# Reshaping a nanobody against a bacterial helix-turn-helix protein

The starting design is a nanobody that sits against a largely helical surface of its target, a bacterial helix-turn-helix domain-containing protein. All structures and binding changes here are computed predictions, not measurements.

Target sequence: MKTAIESPQAKAERLLMAMFPDKDDLKKLTASNRSHEKMDLLRQTIAQLIIEGIPTAVIARILKTGQATIQYHARWLEKNGRIVKPSRFAHWIDAREV

Starting nanobody: QVQLQESGGGLVQSGGSLRLSCAASRNYFLFFKMGWYRQAPGNQRELVASITLSGRKKYVDSVKGRFTISRDIAENTVYLQMNSLNPEDTAVYYCKGTRVTASGTDIYWGKGTQVTVSS

Modelled complex:
Amino acid sequence: MKTAIESPQAKAERLLMAMFPDKDDLKKLTASNRSHEKMDLLRQTIAQLIIEGIPTAVIARILKTGQATIQYHARWLEKNGRIVKPSRFAHWIDAREV
Amino acid sequence: QVQLQESGGGLVQSGGSLRLSCAASRNYFLFFKMGWYRQAPGNQRELVASITLSGRKKYVDSVKGRFTISRDIAENTVYLQMNSLNPEDTAVYYCKGTRVTASGTDIYWGKGTQVTVSS
């Protein structure tokens, strides 16, 4: 990597590969099943990407899901005290930092 | 700061069982890998078991078939079920969590819980 600034997509891909170093593990995240275990994994992965500052549009593209789904999970996380979006910030942050 | 807290240690007779738990202070703090390490006096800390975010498990040979690692992703908790304990299992057991950030990999350790197996 020779650039001074990493793109949001490149950053998100690097983070996902670090969280899921085996491609088969990453496929479990994007599988079509709707088990509670998969949804928990997906939601926690979305939370981590949000906390690291990845835009929701990029998260949707990388996880191959709709922005409405990402926004649903972000709102769930906010409603349950996991992330916050204070008026002085353009993005959600970790609730522990408030 | 995220803190890891172990529980479930104690004194048990040889052949007995214990279940260790380790919880992060915040359940939205995603560890891509969690694990258990142990250290007996005078020895180096050694891996006992680890589990990845997707559920892939590893064990040191001496505990295979006796110990089972598991995790609850929603509660960000890892467990170690220890069966058929013997005195060689006596050690302080430490929880380890590994997370990825934009700047690299961060490692978190618990304070440890004593496991003592009497003959």
């Amino acid at each position: 990597m020779k650039t001074a600034i990493e793109s949001p997509q490149a950053k998100a891909e690097r983070l996902l590969m670090a969280m899921f170093p085996d491609k088969d593990d990453l496929k479990k995240l994007t599988a079509s099943n709707r088990s509670h275990e998969k949804m928990d994994l997906l939601r926690q992965t979305i939370a981590q990407l949000i906390i690291e500052g990845i835009p929701t549009a990029v998260i949707a593209r990388i996880l191959k899901t709709g922005q409405a789904t990402i926004q649903y999970h972000a709102r769930w996380l906010e409603k349950n005290g996991r992330i916050v979006k204070p008026s002085r910030f353009a993005h959600w942050i970790d609730a522990r930092e408030v | 700061q995220v803190q890891l807290q172990e529980s479930g240690g104690g004194l048990v007779q040889s052949g007995g069982s214990l279940r260790l738990s380790c919880a992060a202070s915040r359940n939205y703090f995603l560890f891509f890998k969690m694990g258990w390490y142990r250290q007996a006096p005078g020895n180096q800390r050694e891996l006992v078991a680890s589990i990845t975010l997707s559920g892939r498990k590893k064990y040191v040979d001496s505990v295979k078939g006796r110990f089972t690692i598991s995790r609850d992703i929603a509660e960000n908790t890892v467990y170690l079920q220890m069966n058929s304990l013997n005195p060689e299992d006596t050690a302080v057991y430490y929880c380890k969590g590994t997370r990825v950030t934009a700047s690299g990999t961060d490692i978190y350790w618990g304070k440890g819980t004593q496991v003592t197996v009497s003959s």

Residues are numbered sequentially along each chain. All three binding loops, or CDRs, reach the target. In CDR1, Leu30 and Phe32 lean against target Met19. In CDR2, Leu53 meets target Phe20 and Leu41, while Arg56 pairs with target Asp22 and Asp25. CDR3 makes backbone hydrogen bonds to target Arg14, Gln48 and Glu52.

Each variant is built from the best design so far, called the parent, and compared with it.

## Leu53→Ile

Problem: Is Leu53→Ile predicted to strengthen or weaken the complex?

Solution: It does neither. Both side chains rest against target Phe20 and Leu41, so this hydrophobic patch appears to accept either shape here. Binder Leu30 loses touch with target Gln48, and the starting design remains the parent.

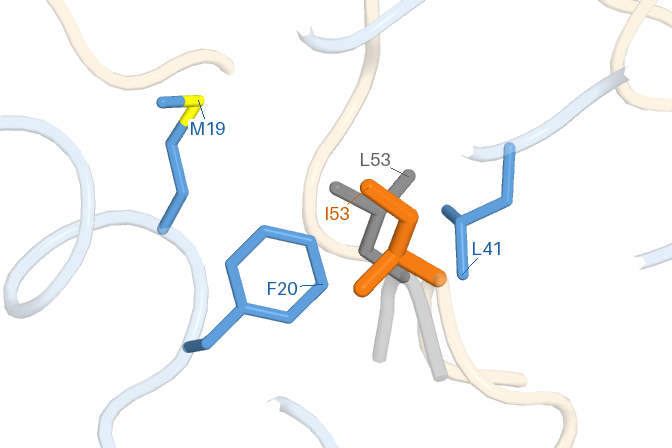
Leu53→Ile beside target Met19, Phe20 and Leu41, with the old side chain gray, the new one orange and target residues blue. Throughout, dashed lines are the polar contacts of just the one model drawn; some don't hold up in repeat predictions, and the text doesn't count them.

## Asn27→Thr, Phe32→Asn and Ser54→Asn

Problem: Do Asn27→Thr, Phe32→Asn and Ser54→Asn leave the target bound more firmly than the parent does?

Solution: No, about as firmly, the model predicts. Binder position 27 trades a backbone hydrogen bond to target Gln44 for a hydrogen bond to target Asp94. Asn32 gives up most of phenylalanine's contact with target Met19, while Asn54 bonds to target Asp25 as serine does. The effects may be small or may cancel, and none of these replacements is kept.

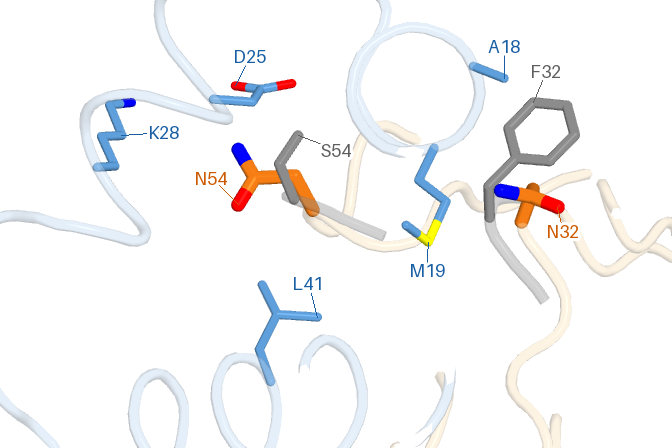
Ser54→Asn and Phe32→Asn with target Ala18, Met19, Asp25, Lys28 and Leu41.

## Leu30→Phe, Phe32→Asn and Thr101→Arg

Problem: Do Leu30→Phe, Phe32→Asn and Thr101→Arg make the nanobody a weaker binder?

Solution: No, a far stronger one in the prediction. Where Leu30 lies against target Met19, Gln44 and Gln48, the larger Phe30 meets target Gln44, Ala47 and Ile51. Asn32 again only grazes target Met19.

In CDR3, Thr101 hardly reaches the target, but the long, positive Arg101 forms salt bridges with target Glu52 and Glu97. Binder Arg99 switches partners from target Glu52 to Asp94. Packing and charge pairing could both help, though this variant cannot divide the credit. It becomes the parent.

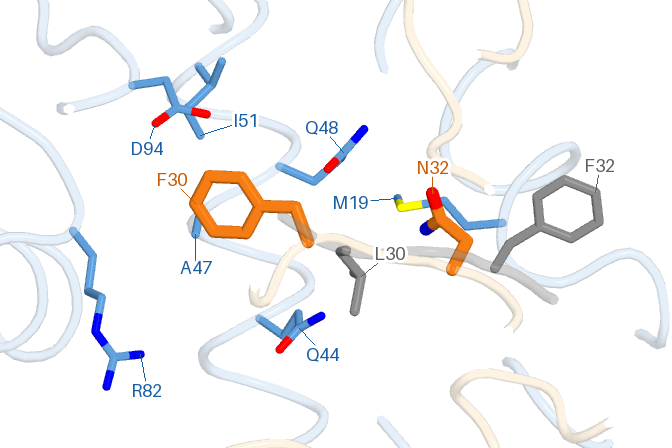
Leu30→Phe and Phe32→Asn among target Met19, Gln44, Ala47, Gln48 and Ile51.

## Asn32→Phe

Problem: Does the reversal Asn32→Phe strengthen or weaken the complex?

Solution: It weakens the modelled complex. The ring restores the packing against target Met19 that asparagine lacks, while binder Arg101 sits less snugly against target Glu52. Isolating this position shows that asparagine is preferred in this parent, perhaps because a bulky ring disturbs how the neighboring loop settles. Asn32 stays.

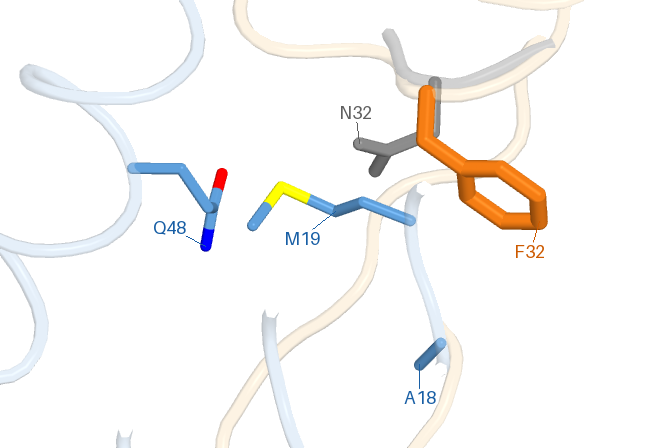
Asn32→Phe near target Ala18, Met19 and Gln48.

## Arg101→Met

Problem: Is the target held more firmly after Arg101→Met?

Solution: No, less firmly, by the model's estimate. Methionine is long but uncharged, so the salt bridges to target Glu52 and Glu97 vanish, leaving only glancing contacts. This acidic patch seems to reward charge more than length alone. The parent keeps Arg101.

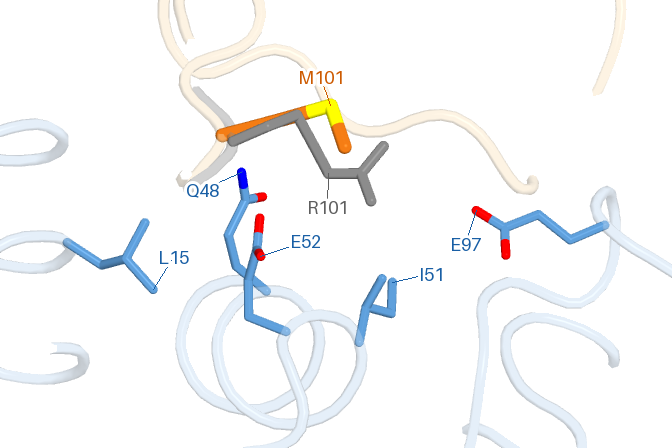
Arg101→Met with target Leu15, Gln48, Ile51, Glu52 and Glu97.

## Ser54→Ala

Problem: Does Ser54→Ala make this a weaker binder?

Solution: No, it is predicted to be a stronger one. Alanine loses serine's hydrogen bond to target Asp25, yet still fits against target Phe20 and Asp25 and keeps the backbone hydrogen bond to target Lys28. A hydroxyl must shed water to enter an interface, and this one's bond may not repay that cost. Ala54 is carried forward.

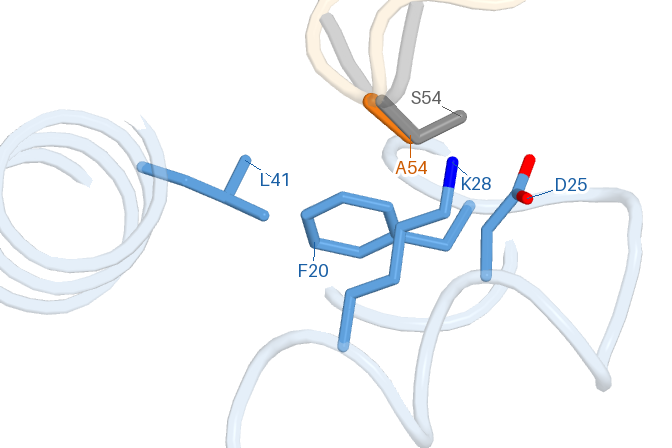
Ser54→Ala beside target Phe20, Asp25, Lys28 and Leu41.

## Asn27→Val

Problem: Does Asn27→Val strengthen or weaken the complex?

Solution: It weakens predicted binding. Neither residue has a lasting contact with the target, and binder Tyr28 even gains one with target Arg82, so the contacts do not explain the loss. Asn27 stays.

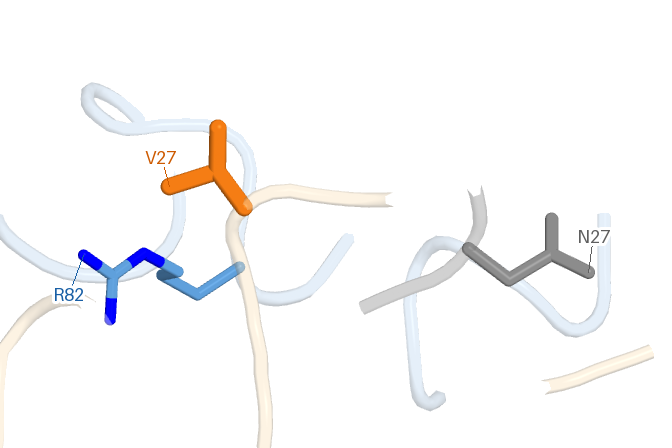
Asn27→Val near target Arg82, with the old binder laid onto the new pose.

## Asn32→Thr

Problem: Does Asn32→Thr give a firmer hold on the target than the parent has?

Solution: No, the computed hold is looser. In the current parent, Asn32 hydrogen-bonds to target Gln48. Threonine exchanges that bond for packing against target Met19, which in turn loses its contact with binder Val100. Phenylalanine also leans on target Met19 and falls behind asparagine, suggesting that such packing is a poor use of this position. The parent is unchanged.

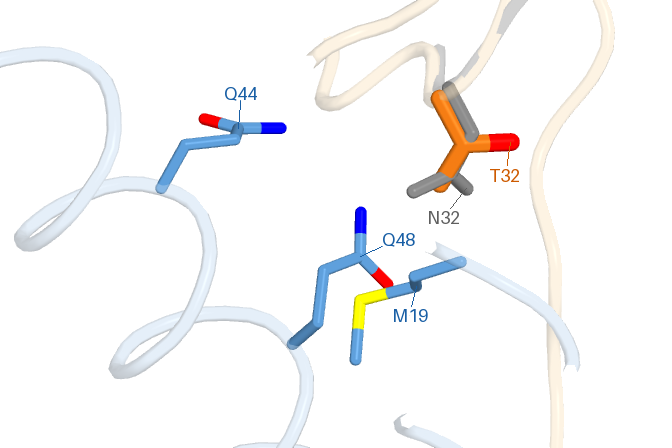
Asn32→Thr with target Met19, Gln44 and Gln48.

## Asn27→Val and Arg101→Thr

Problem: Do Asn27→Val and Arg101→Thr together make a weaker binder?

Solution: Yes, weaker in the model. Val27 only brushes target Arg82, and the short, neutral Thr101 cannot replace arginine's salt bridges to target Glu52 and Glu97. Losing them plausibly hurts, but Val27 is unfavorable alone, so each replacement's share is uncertain. Neither is kept.

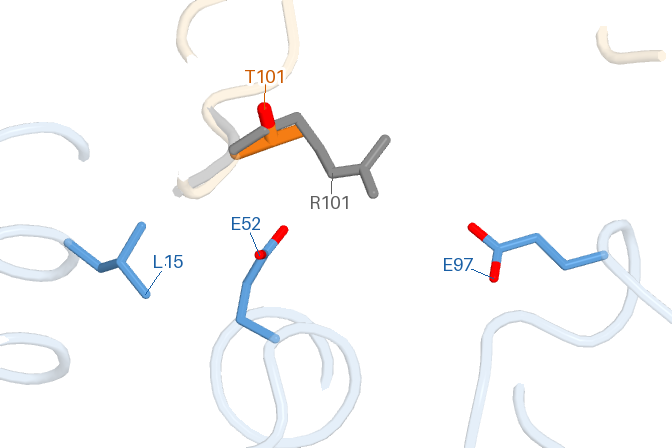
Arg101→Thr beside target Leu15, Glu52 and Glu97.

## Asn27→Thr

Problem: Does Asn27→Thr alone strengthen or weaken the complex?

Solution: It is predicted to weaken it. Threonine skims target Asp94 and Arg96, where asparagine has no stable partner, which explains little. Both threonine and valine branch close to the backbone and might disfavor a CDR1 shape that asparagine allows. Asn27 remains.

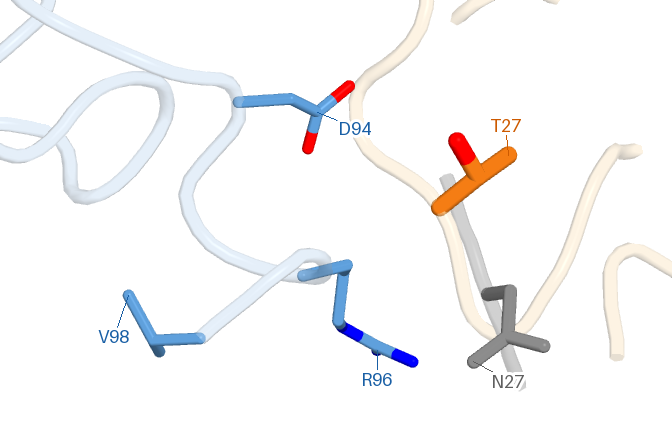
Asn27→Thr near target Asp94, Arg96 and Val98.

## Asn27→Val and Tyr28→Phe

Problem: Do Asn27→Val and Tyr28→Phe leave the target more firmly bound?

Solution: No, far less firmly, according to the prediction. Binder position 27 still has no settled contact, while Phe28 keeps tyrosine's contact with target Arg96 and adds target Arg82. The drop exceeds that of Val27 alone, suggesting that removing the tyrosine hydroxyl costs something in this setting, though the contacts do not show why. Both replacements are dropped.

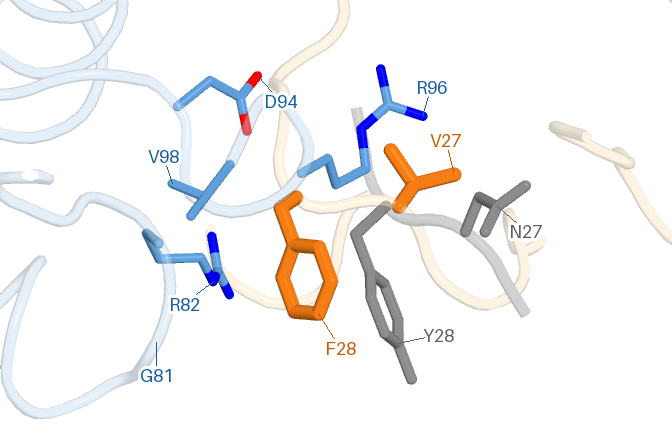
Tyr28→Phe and Asn27→Val with target Gly81, Arg82, Asp94, Arg96 and Val98.

## Tyr28→Gln

Problem: Does Tyr28→Gln make the nanobody a weaker binder?

Solution: No, predicted binding is about the same. Glutamine lies against target Arg96 as tyrosine does and adds a hydrogen bond to the backbone of target Gly81. Binder Phe29 also comes to rest against target Arg96. An aromatic ring seems dispensable at position 28, but without a clear gain the parent keeps Tyr28.

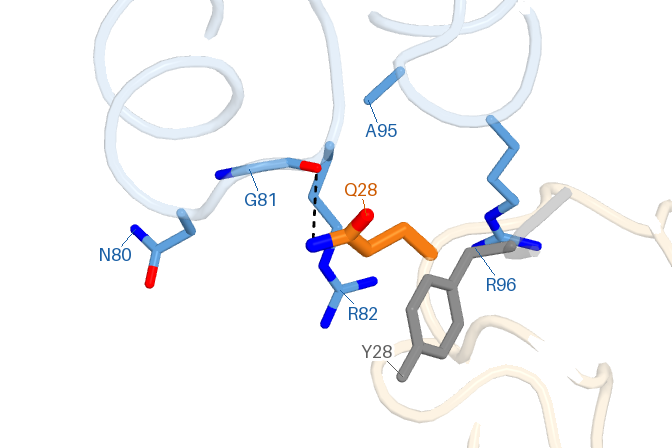
Tyr28→Gln near target Gly81, Arg82 and Arg96, with the old binder laid onto the new pose.

## Phe31→Ile and Asp106→Leu

Problem: Do Phe31→Ile and Asp106→Leu strengthen or weaken the complex?

Solution: They strengthen it in the model. In CDR1, position 31 keeps its backbone hydrogen bond to target Gln44. In CDR3, position 106 has no persistent target contact before or after. The contacts leave the gain unexplained, though a change in loop shape or the removal of a negative charge might contribute. Neither replacement can be credited alone, and both join the parent.

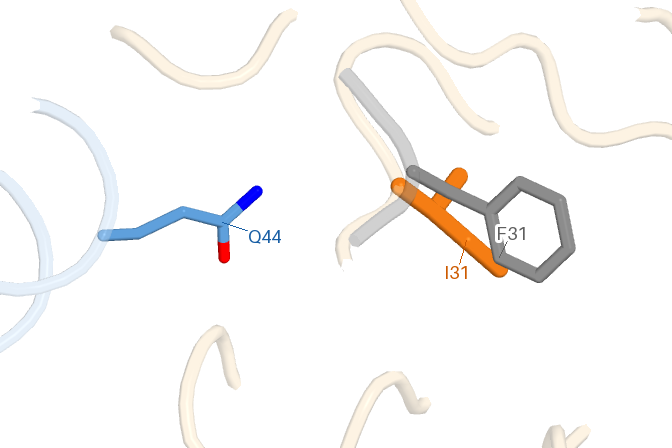
Phe31→Ile beside target Gln44.

## Asn27→Asp, Phe30→Gly and Val100→Met

Problem: Is the target bound more firmly with Asn27→Asp, Phe30→Gly and Val100→Met?

Solution: No, it is predicted to be bound less firmly. The parent's Phe30 spreads across target Gln44, Ala47, Gln48, Ile51, Arg82 and Asp94. Glycine gives up nearly all of this, although binder Phe29 takes over part of the surface.

Met100 still meets target Ala18 and Met19 but lacks valine's backbone hydrogen bond to target Gln48, and binder Ile31 loses its bond to target Gln44. Asp27 exchanges a faint touch on target Arg96 for contact with target Arg82. Any of the replacements could contribute to the loss, and none is kept.

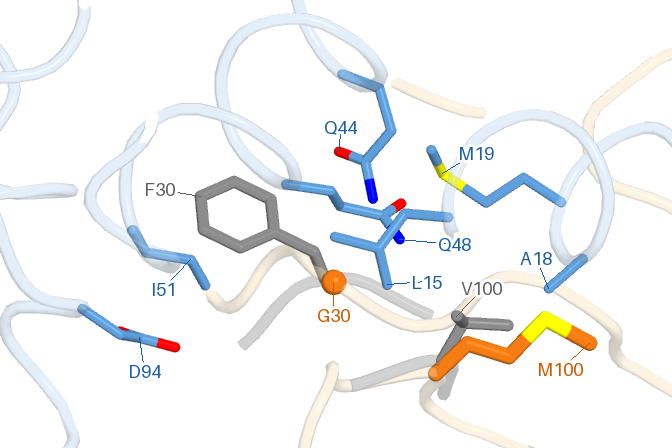
Phe30→Gly and Val100→Met among target Ala18, Met19, Gln44, Gln48 and Ile51.

## Phe30→Leu

Problem: Does the reversal Phe30→Leu make a weaker binder?

Solution: Yes, computed binding is weaker. Leucine retains target Gln44, Ala47 and Gln48 but falls short of target Ile51, Arg82 and Asp94. Binder Arg101 picks up a contact with target Ile51, apparently too little to compensate. The ring's breadth seems to matter, and Phe30 stays.

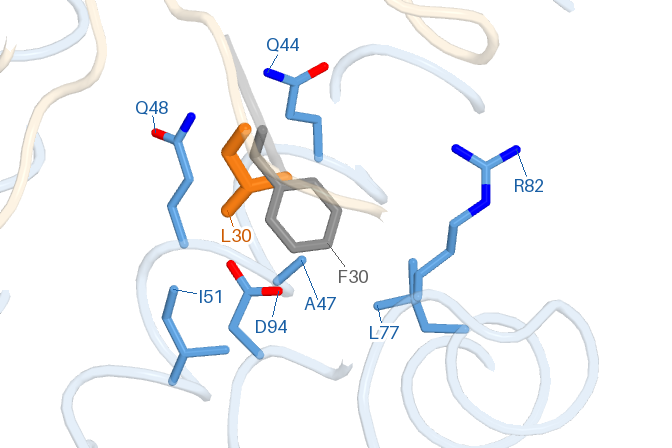
Phe30→Leu with target Gln44, Ala47, Gln48, Ile51, Arg82 and Asp94.

## Leu53→Ile in the current parent

Problem: Does Leu53→Ile strengthen or weaken the complex in this parent?

Solution: It greatly weakens the predicted complex. Like leucine, isoleucine touches target Phe20, Leu41 and Gln44, and neighboring CDR2 residues gain contacts with target Asp24 and Asp25. However, binder Phe30 loses target Ile51 and Arg82, and binder Ile31 loses its backbone bond to target Gln44.

Isoleucine's branching may shift the nanobody at CDR1's expense. That could explain why the same replacement is neutral in the starting design, which has no Phe30 to dislodge. Leu53 stays.

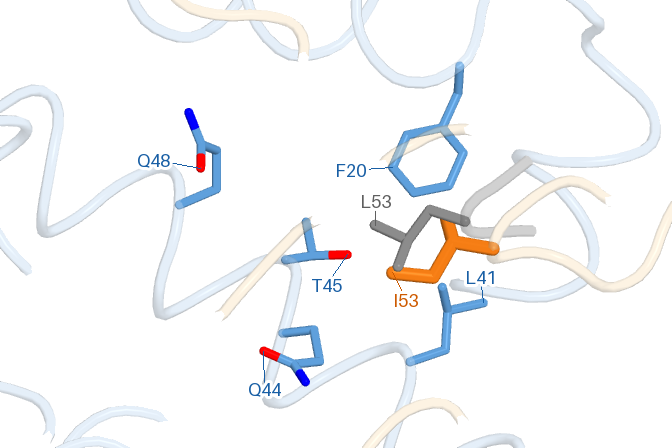
Leu53→Ile beside target Phe20, Leu41, Gln44, Thr45 and Gln48.

## Phe30→Ile

Problem: Does Phe30→Ile leave the target bound more firmly than the parent does?

Solution: No, less firmly in the model. Isoleucine covers target Gln44, Ala47 and Gln48 but misses the ring's contacts with target Ile51, Arg82 and Asp94. Binder Ile31 also loses its bond to target Gln44. As with leucine, hydrophobicity without the ring's reach appears insufficient, and the parent keeps Phe30.

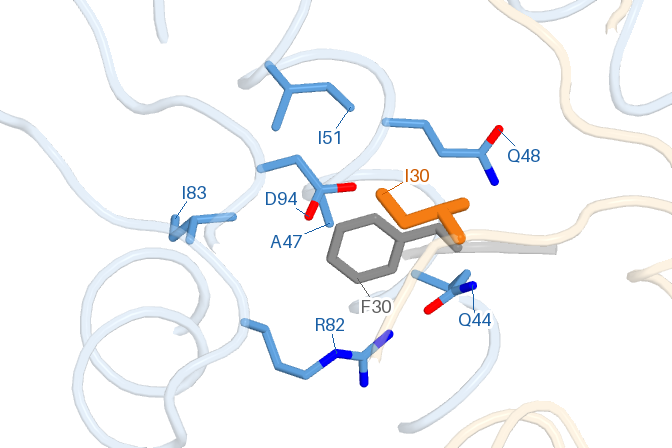
Phe30→Ile among target Gln44, Ala47, Gln48, Ile51, Arg82 and Asp94.

## Ala54→Ser and Arg101→Thr

Problem: Do the reversals Ala54→Ser and Arg101→Thr make a weaker binder?

Solution: Yes, the model predicts a much weaker one. Ser54 regains its hydrogen bond to target Asp25, but Thr101 forfeits the salt bridges to target Glu52 and Glu97, and binder Ile31 loses its bond to target Gln44. The earlier single replacements at these positions suggest that both reversals contribute. Neither is kept.

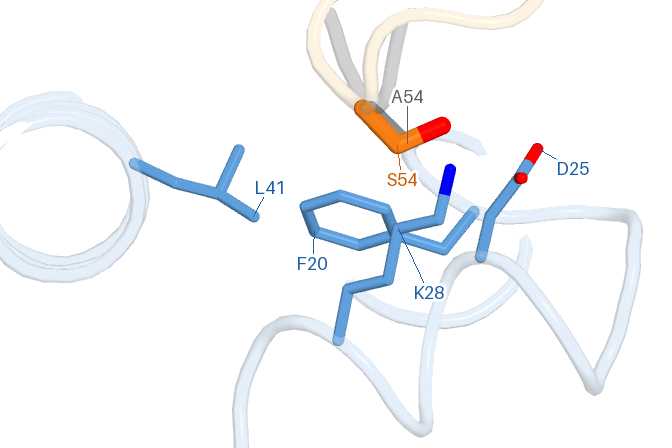
Ala54→Ser with target Phe20, Asp25, Lys28 and Leu41.

## Leu53→Phe

Problem: Does Leu53→Phe strengthen or weaken the complex?

Solution: It does neither in the prediction. Phenylalanine keeps leucine's contacts with target Phe20, Leu41 and Gln44 and extends to target Met19. The patch appears to have room for a ring without rewarding it, so Leu53 stays.

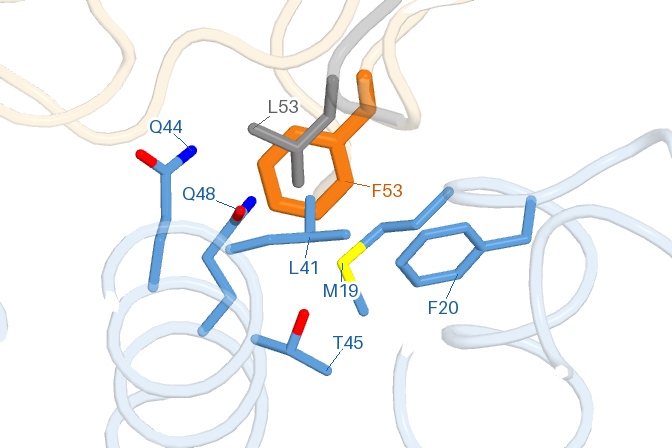
Leu53→Phe beside target Met19, Phe20, Leu41 and Gln44.

## The resulting design

The best design overall carries Leu30→Phe, Phe31→Ile, Phe32→Asn, Ser54→Ala, Thr101→Arg and Asp106→Leu. It is predicted to bind far better than the starting nanobody, and its interface is modelled with confidence.

Final sequence: QVQLQESGGGLVQSGGSLRLSCAASRNYFFINKMGWYRQAPGNQRELVASITLAGRKKYVDSVKGRFTISRDIAENTVYLQMNSLNPEDTAVYYCKGTRVRASGTLIYWGKGTQVTVSS

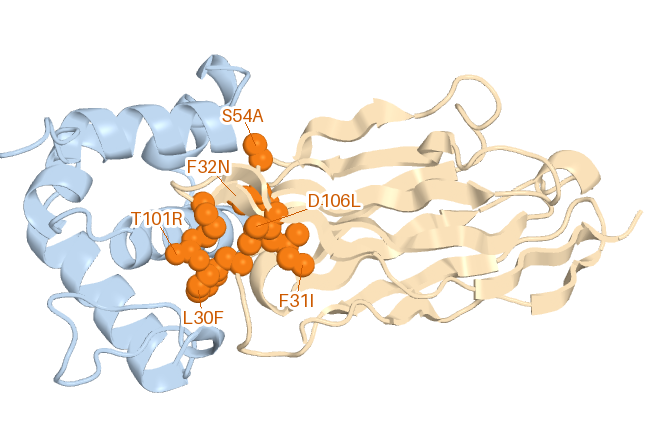
The whole final complex, with the target pale blue, the binder pale orange and side chains that differ from the start as orange spheres.

## What this target wants from a binder

In CDR1, the predictions favor a broad aromatic side chain at position 30, reaching from the target helix bearing Gln44 and Ile51 to target Arg82 and Asp94. They also favor a small, polar asparagine at 32, able to hydrogen-bond to target Gln48.

In CDR2, they favor leucine or phenylalanine at 53 against target Phe20 and Leu41, and alanine over serine at 54. In CDR3, they favor a long, positive arginine at 101, paired with target Glu52 and Glu97. Binder Arg56 and Arg99 add salt bridges, and Val100 and Ala102 add backbone hydrogen bonds, though none of these is tested alone. Binder Ile31 and Leu106 are supported only as a pair.

The predictions argue against shrinking binder Phe30, neutralizing Arg101, placing phenylalanine or threonine at 32, or using isoleucine at 53 in the refined interface. Valine and threonine at 27 are also best avoided there, even though that position hardly meets the target.